# Designing a minibinder against a nuclear transport factor 2 family protein

How can a small helical protein cover a surface that mixes oily side chains with charged and polar ones? Hydrophobic groups favor burial, while arginines and glutamines need new partners for any water they lose. Our target, a nuclear transport factor 2 family protein from Comamonadaceae, presents both kinds side by side.

Target sequence: MNLEEQLRAERECTRLCNDFAWSVDQCDYDAFVRLFADDGVFERGGQASEGSAAIRSFLDGRPQGRVTRHLCANIRIDMTSAETAVGTCSALMFQAPAESSATPSQPLPVSTPVVVDYVDDYVLTHVGWKFKKRRTMLVFQP

Starting binder, 72 residues: GLSAEEQADEFMKRVEGLETVREVSAFIILNEGDVDFAAAVLEAVETGKVPGSDFTEVQREIMRRLIERFRR

Backbone model:
Amino acid sequence: MNLEEQLRAERECTRLCNDFAWSVDQCDYDAFVRLFADDGVFERGGQASEGSAAIRSFLDGRPQGRVTRHLCANIRIDMTSAETAVGTCSALMFQAPAESSATPSQPLPVSTPVVVDYVDDYVLTHVGWKFKKRRTMLVFQP
Amino acid sequence: GLSAEEQADEFMKRVEGLETVREVSAFIILNEGDVDFAAAVLEAVETGKVPGSDFTEVQREIMRRLIERFRR
Repeated sequence: MNLEEQLRAERECTRLCNDFAWSVDQCDYDAFVRLFADDGVFERGGQASEGSAAIRSFLDGRPQGRVTRHLCANIRIDMTSAETAVGTCSALMFQAPAESSATPSQPLPVSTPVVVDYVDDYVLTHVGWKFKKRRTMLVFQP
Repeated sequence: GLSAEEQADEFMKRVEGLETVREVSAFIILNEGDVDFAAAVLEAVETGKVPGSDFTEVQREIMRRLIERFRR
């Protein structure tokens, strides 16, 4: 794998991490599901959603009106072949409960965030790099 | 709609493969976002008592079942 291919793959996998956080926080679940390969797996605390339909079902179950912000950091991507990669990153997740309403003129009170680590497998598909698997591990809670 | 007991049954099935109460607490945070309930679950199993009035009947039923499961 040449340097240009490696740098492009790392940039695209890094973009997947940030798009994961942005799409779930904006409740853009169509965009979220497209970050995963068709047979991709999203695992949270030992519970796995396998494939696009299961991932969408998990997202559809999120409480309406819940506000979250996932702030991603420490993104590390390591190529394992021309078409596969592994990675890790962490996120701070701030949240407010389902009855919350935040506006530019009335921000929500800050909560103590949770901290999660993600451990990821990536695959190059015919439409670009996707999550093959994202595993979520809770590291800190309030 | 489902009764409190039926909703608790569904929750217990979702977590039946988890081996510790800390894993159940993490599941609640990661899948439902309910930090207060997750903390209450840990306290309930540690003390053997369902905590005070800030929880739903479904949540209190779940805590009773988790006490039975993890305080042996």

The structures and binding effects described here, however plausible, are computed and not measured.

At the start, the binder's second helix makes most of the contacts. Its A26, I29 and L30 gather around target L138, its F27 meets target Q47, and its N31 hydrogen-bonds to target R44. Further along, the backbone of binder G33 bonds to target Q95, and binder V35 rests against target P142. Each round mutates the binder and compares the variant with the parent, the best design so far.

## Round 1: R14L, I29V, N31H

The predicted effect of R14L, I29V and N31H on binding is unfavorable. In the parent, R14 only grazes target Q47, but I29 lies against target V114, L138 and Q141, and N31 bonds to target R44. The variant cannot be placed reliably. A shorter side chain at 29 or altered hydrogen bonding at 31 could be responsible. The parent stays.

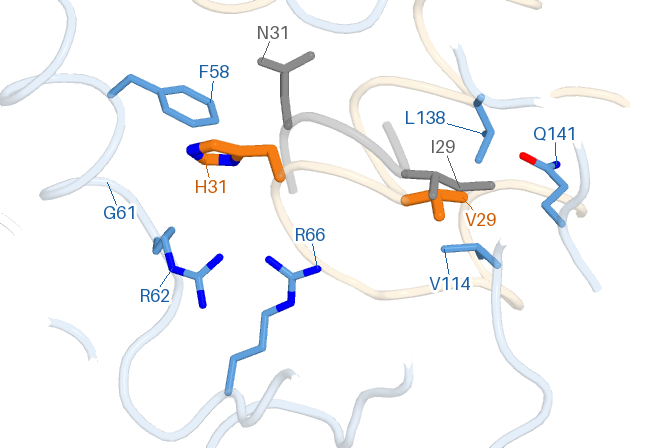
I29V and N31H near target F58, V114, L138 and Q141, with old side chains gray, new ones orange and target residues blue. The close-ups each come from a single predicted structure, whose polar contacts are dashed; a bond that most other predictions lack is treated as absent in the text.

## Round 2: A26Q, I29Y

The A26Q/I29Y variant's predicted affinity sinks below the parent's. Both original residues touch target L138, and both replacements are larger and more polar. They may crowd this hydrophobic patch, although no dependable pose emerges to show it. Neither is kept.

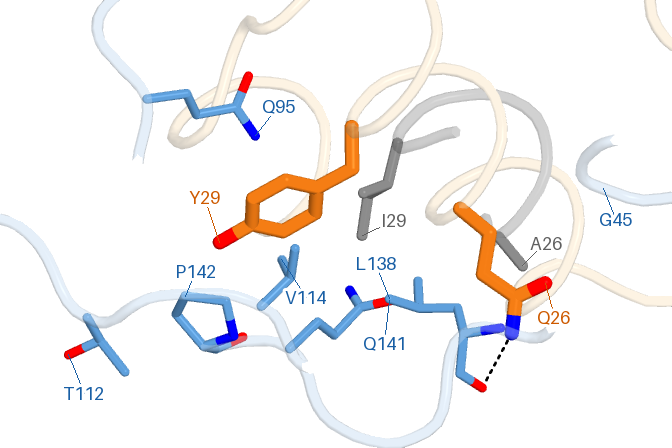
I29Y and A26Q near target V114, L138 and Q141.

## Round 3: G33D, V35Y

By the model's reckoning, the G33D/V35Y variant is a stronger binder than the parent. D33, in the loop after the second helix, keeps the backbone bond to target Q95 and adds a salt bridge to target R62. Y35, in the third helix, leaves target P142 to lie against Q95 and V114, bonding to Q95 through its backbone.

Binder D34 also gains a salt bridge to target R66, while binder A26 loses its packing against target L138. Charge pairing and the ring's broad surface plausibly both help. This variant becomes the parent.

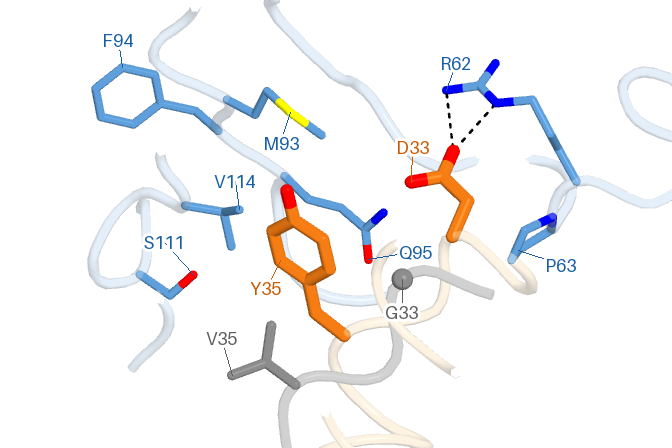
V35Y and G33D near target R62, M93, Q95 and V114.

## Round 4: D36V, A39E, E43R

For D36V, A39E and E43R, all in the third helix, the predicted effect is favorable. D36 only brushes target R66 and Q95, whereas V36 nestles against target R66 and P97 and forms a backbone bond to Q95. Arginine's hydrocarbon stem can be a good neighbor for valine. E39 reaches where alanine does not, bonding to target T112 and touching P142. Position 43 has no lasting contact before or after.

Elsewhere, binder R22 and L30 gain backbone bonds to target Q141 and R44 respectively, and binder L42 meets target P142. These gains apparently outweigh losing binder F27's contact with target Q47 and binder N31's bond to target R44. All three mutations carry forward.

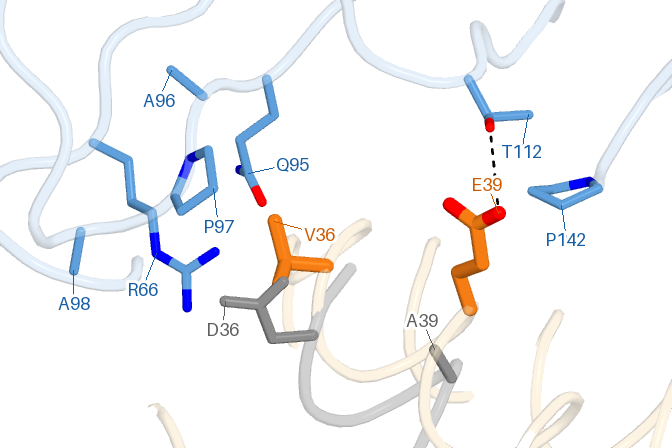
D36V and A39E near target R66, Q95, P97, T112 and P142.

## Round 5: R22Y, L30I, E32D, D54E

With R22Y, L30I, E32D and D54E, computed affinity falls far below the parent's, and the binder has no well-defined placement. In the parent, R22 bonds to target Q141 and P142, and L30 sits against target R44 and L138. Tyrosine lacks arginine's flexible reach, and isoleucine branches closer to the backbone than leucine. These seem likelier causes than the changes at peripheral E32 or noncontacting D54. The parent stays.

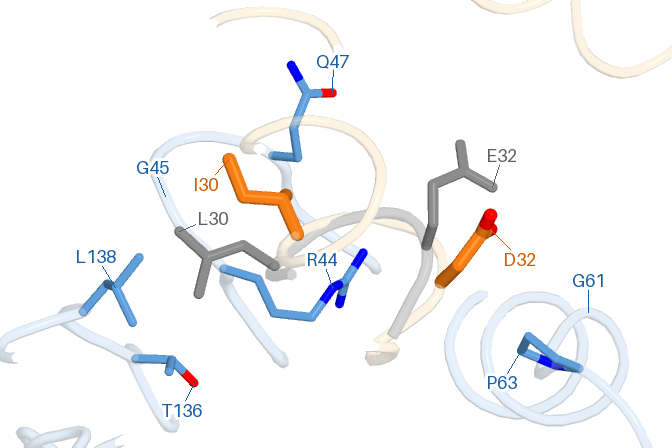
L30I and E32D near target R44, G61, P63 and L138.

## Round 6: A26P, N31S, E39D

The model rates the A26P/N31S/E39D variant a much weaker binder than the parent. No trustworthy pose results, so the reasons are inferred. Proline at 26 may distort the second helix, serine may fall short of N31's contact with target Q47, and aspartate may be too short for E39's bond to target T112. All are discarded.

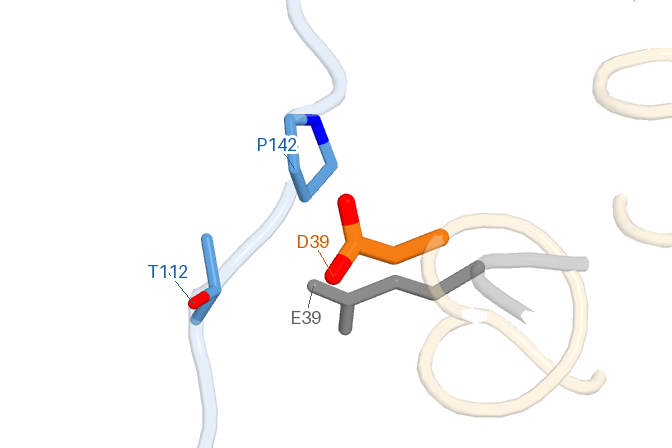
E39D near target T112 and P142.

## Round 7: N31M, E32L, R60Q

The prediction for N31M, E32L and R60Q is favorable. M31 touches target Q47 as N31 does, L32 skims target G61, R62 and P63 as E32 does, and position 60 stays out of contact. Binder L30 even loses its packing against target R44. The contacts do not explain the gain, though methionine and leucine generally suit helices. This is the new parent.

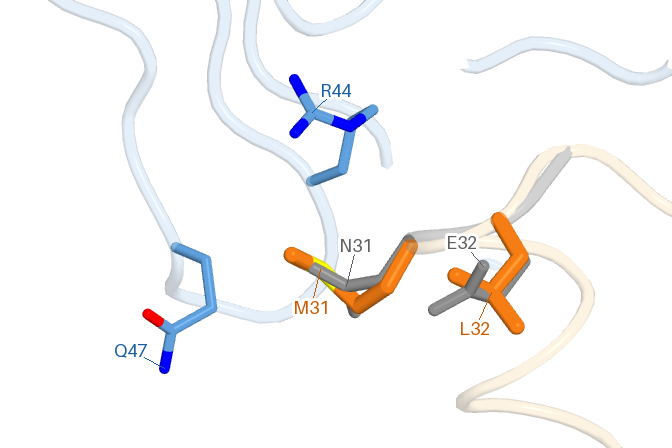
N31M and E32L with target R44 and Q47.

## Round 8: M31N, Y35P, V36E, E39Q

The M31N/Y35P/V36E/E39Q variant's expected affinity drops far below the parent's. The binder shifts, and N31 regains a bond to target R44. However, P35 loses tyrosine's contacts with target M93 and F94 and its backbone bond to Q95, consistent with proline having no amide hydrogen. E36 only grazes target Q95 and P97, and Q39 lacks the bond to target T112.

Binder R22 also lets go of target Q141 and P142. New contacts from binder S25, F27 and I29 evidently do not compensate, and the parent stays.

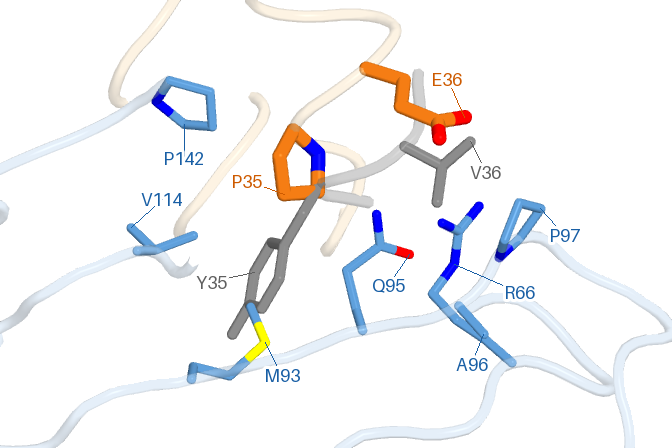
Y35P and V36E near target R66, M93, Q95, P97 and V114.

## Round 9: D33L, D34Y, Y35E, E39Q

As modelled, the D33L/D34Y/Y35E/E39Q variant binds far more weakly than the parent. Its position on the target is uncertain. It removes the aspartates that pair with target R62 and R66, puts a charge where the ring meets target M93 and V114, and neutralizes the partner of target T112. Any of these could be costly, and none is kept.

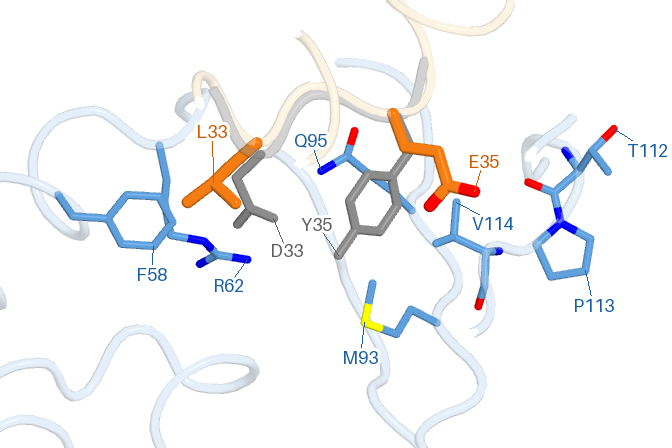
Y35E and D33L, laid onto the earlier design's pose, near target F58, R62, M93 and V114.

## Round 10: R22L, L32E, D33Q, V36S

The predicted effect of R22L, L32E, D33Q and V36S is strongly unfavorable. L32E merely restores an earlier residue. However, leucine lacks R22's hydrogen-bonding side chain, glutamine cannot form D33's salt bridge to target R62, and serine offers less surface than V36 to target R66 and P97. Without a credible pose, these explanations remain tentative. The parent stays.

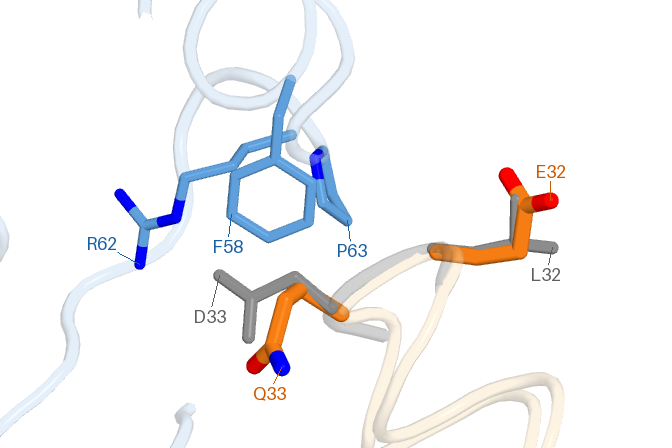
D33Q and L32E, laid onto the earlier design's pose, near target F58, R62 and P63.

## Round 11: M31N, Y35P, V36G, E39S

For M31N, Y35P, V36G and E39S together, predicted affinity sinks well below the parent's, with no settled binding position. The side chains that cover target M93, Q95 and P97 and reach T112 all shrink or vanish. Adjacent proline and glycine may also loosen the third helix. The variant is dropped.

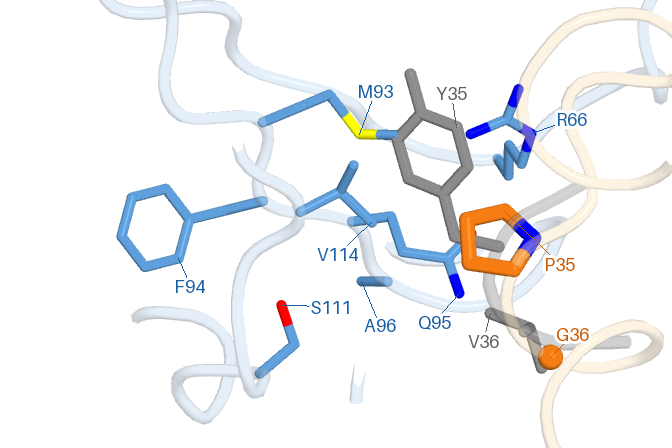
Y35P and V36G near target R66, M93, Q95 and V114.

## Round 12: D34E, Y35Q

By the model's estimate, the D34E/Y35Q variant is a far weaker binder than the parent, and its pose is unresolved. E34 keeps the charge that pairs with target R66 but extends it by one carbon. Q35 replaces the flat ring beside target M93 and V114 with a flexible amide. Either geometry could be a poor fit, so the parent stays.

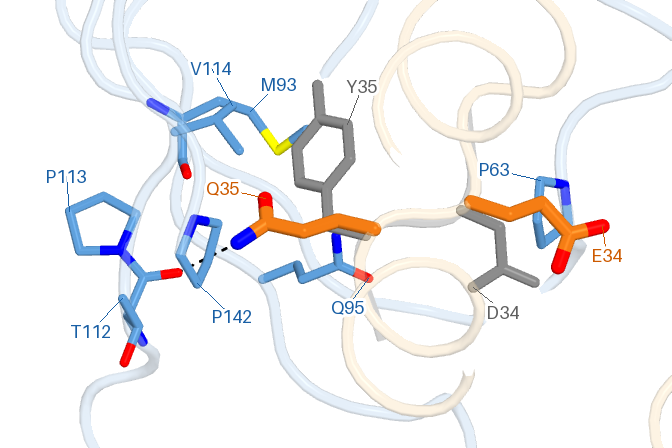
Y35Q and D34E near target P63, M93, Q95 and V114.

## Round 13: I29F, Y35T, V36F, E39N

I29F, Y35T, V36F and E39N are computed to be highly unfavorable. Bulky rings replace compact side chains at 29, beside target V114 and L138, and at 36, beside target R66 and P97. Meanwhile, 35 loses its ring and 39 its reach toward target T112. The size pattern may matter, but the model offers no reliable complex to check. None carries forward.

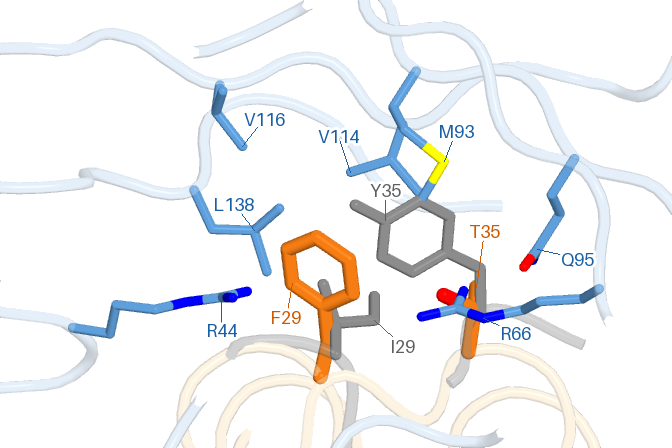
Y35T and I29F near target M93, Q95, V114 and L138.

## Round 14: I29M, R43K

The I29M/R43K variant's modelled affinity lies far below the parent's, and docking is again uncertain. Both swaps look conservative. Since R43 scarcely reaches target P142, suspicion falls on losing isoleucine's branched shape against target V114 and L138. Every replacement tried at 29 accompanies a predicted loss, though none is tested alone. The parent stays.

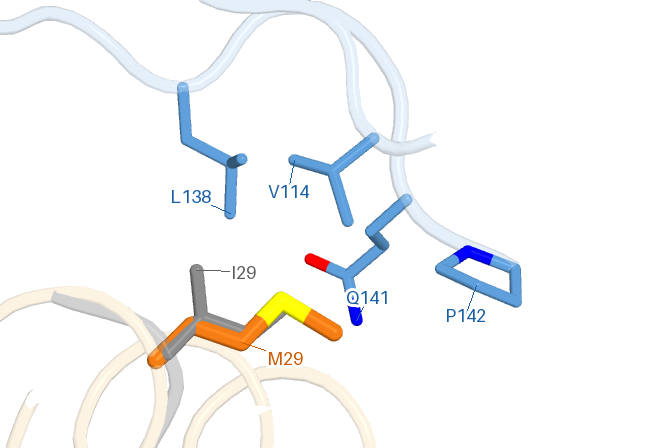
I29M near target V114, L138, Q141 and P142.

## Round 15: L32V, D33Q, V36T

In the model, the L32V/D33Q/V36T variant is a weaker binder than the parent. V32 only brushes target P63. Q33 keeps contact with target F58 and R62 and the backbone bond to Q95, but loses the salt bridge. T36 gains a hydrogen bond to target Q95 while giving up R66 and P97.

Binder Y35 gains a bond to target H70, and binder L30 loses its bond to target R44. The new hydrogen bonds seem not to repay the losses, and the variant is discarded.

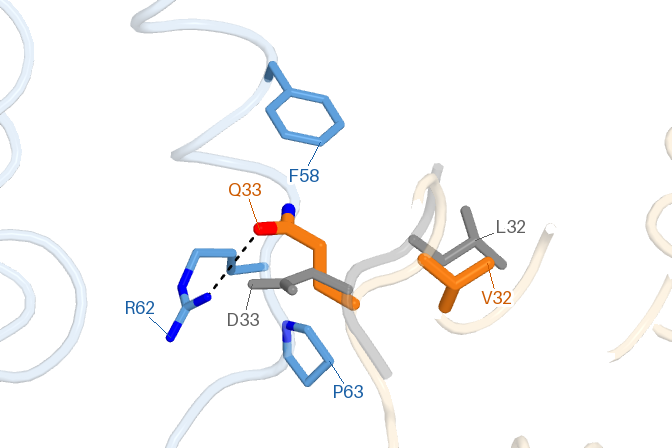
D33Q and L32V near target F58, R62 and P63.

## Round 16: Y35H

The predicted effect of Y35H is favorable, and this time it belongs to one mutation. Histidine retains tyrosine's contacts with target M93, Q95 and V114 and the backbone bond to Q95, but no longer lies against F94. Binder I29 loses target L138, and binder V36 loses its backbone bond to target Q95. The contacts alone do not explain the gain, although a smaller flat ring may fit more comfortably. H35 enters the parent.

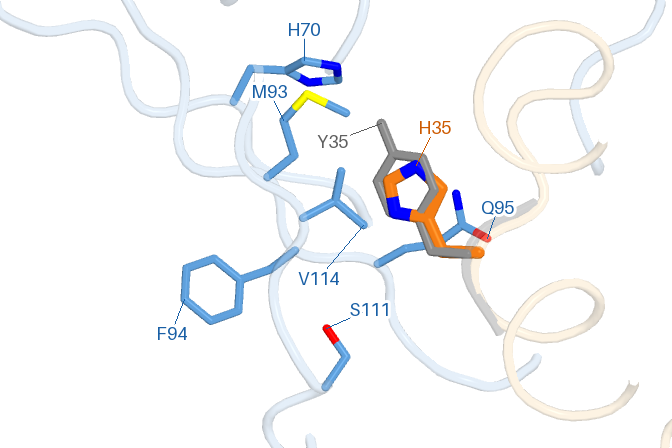
Y35H near target H70, M93, F94, Q95 and V114.

## Round 17: S25A, V41A, D54G, V58A

With S25A, V41A, D54G and V58A, predicted affinity rises above the parent's. Position 25 only grazes target Q141 before and after, and the others make no sustained target contact. Any benefit is probably indirect, perhaps because alanine favors helices and glycine accommodates loops. All four are kept.

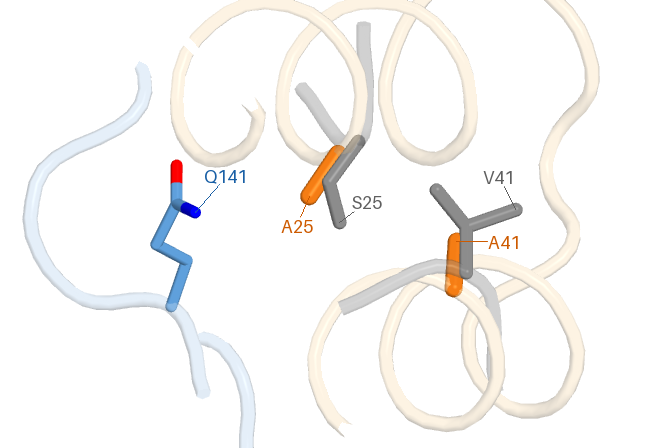
S25A and V41A with target Q141.

## The resulting design

The round 17 variant is the best overall, combining the mutations of rounds 3, 4, 7, 16 and 17. It is predicted to bind far better than the starting design, with a confidently modelled interface.

Final binder: GLSAEEQADEFMKRVEGLETVREVAAFIILMLDDHVFAEAALRAVETGKVPGSGFTEAQQEIMRRLIERFRR

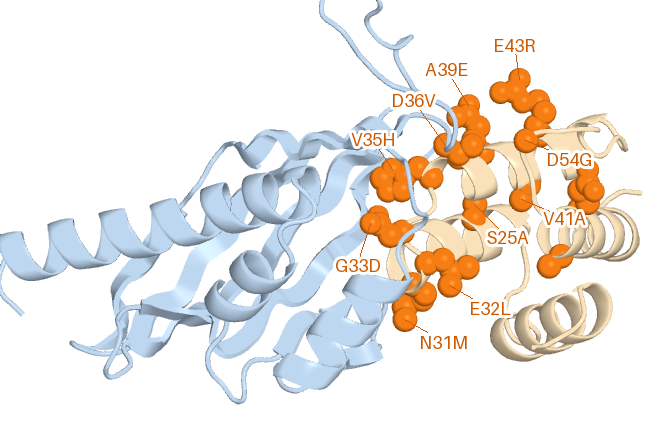
The whole final complex, with the target pale blue, the binder pale orange and side chains that differ from the start as orange spheres.

## What this target wants

The predictions favor an interface centered on the binder's loop and the start of its third helix. Aspartates at 33 and 34 pair with target R62 and R66, while the backbone at 33 and 35 bonds to target Q95. Position 35 suits a flat ring against target M93 and V114, with histidine preferred to tyrosine. Position 36 suits a compact hydrophobe such as valine beside target R66 and Q95.

On the second helix, the predictions favor isoleucine at 29 against target V114, leucine at 30 against target R44 and L138, and methionine at 31 against target R44 and Q47. At the target's C-terminal end, binder R22 bonds to Q141 and P142. Binder E39 bonds to target T112 and, with binder L42, covers target P142.

The modelled losses argue against proline in the contacting helices, neutralizing the loop aspartates, removing the ring at 35, shortening E39, and reshaping I29 or V36. Because these changes come in groups, the warnings are firmer for the combinations than for any single mutation.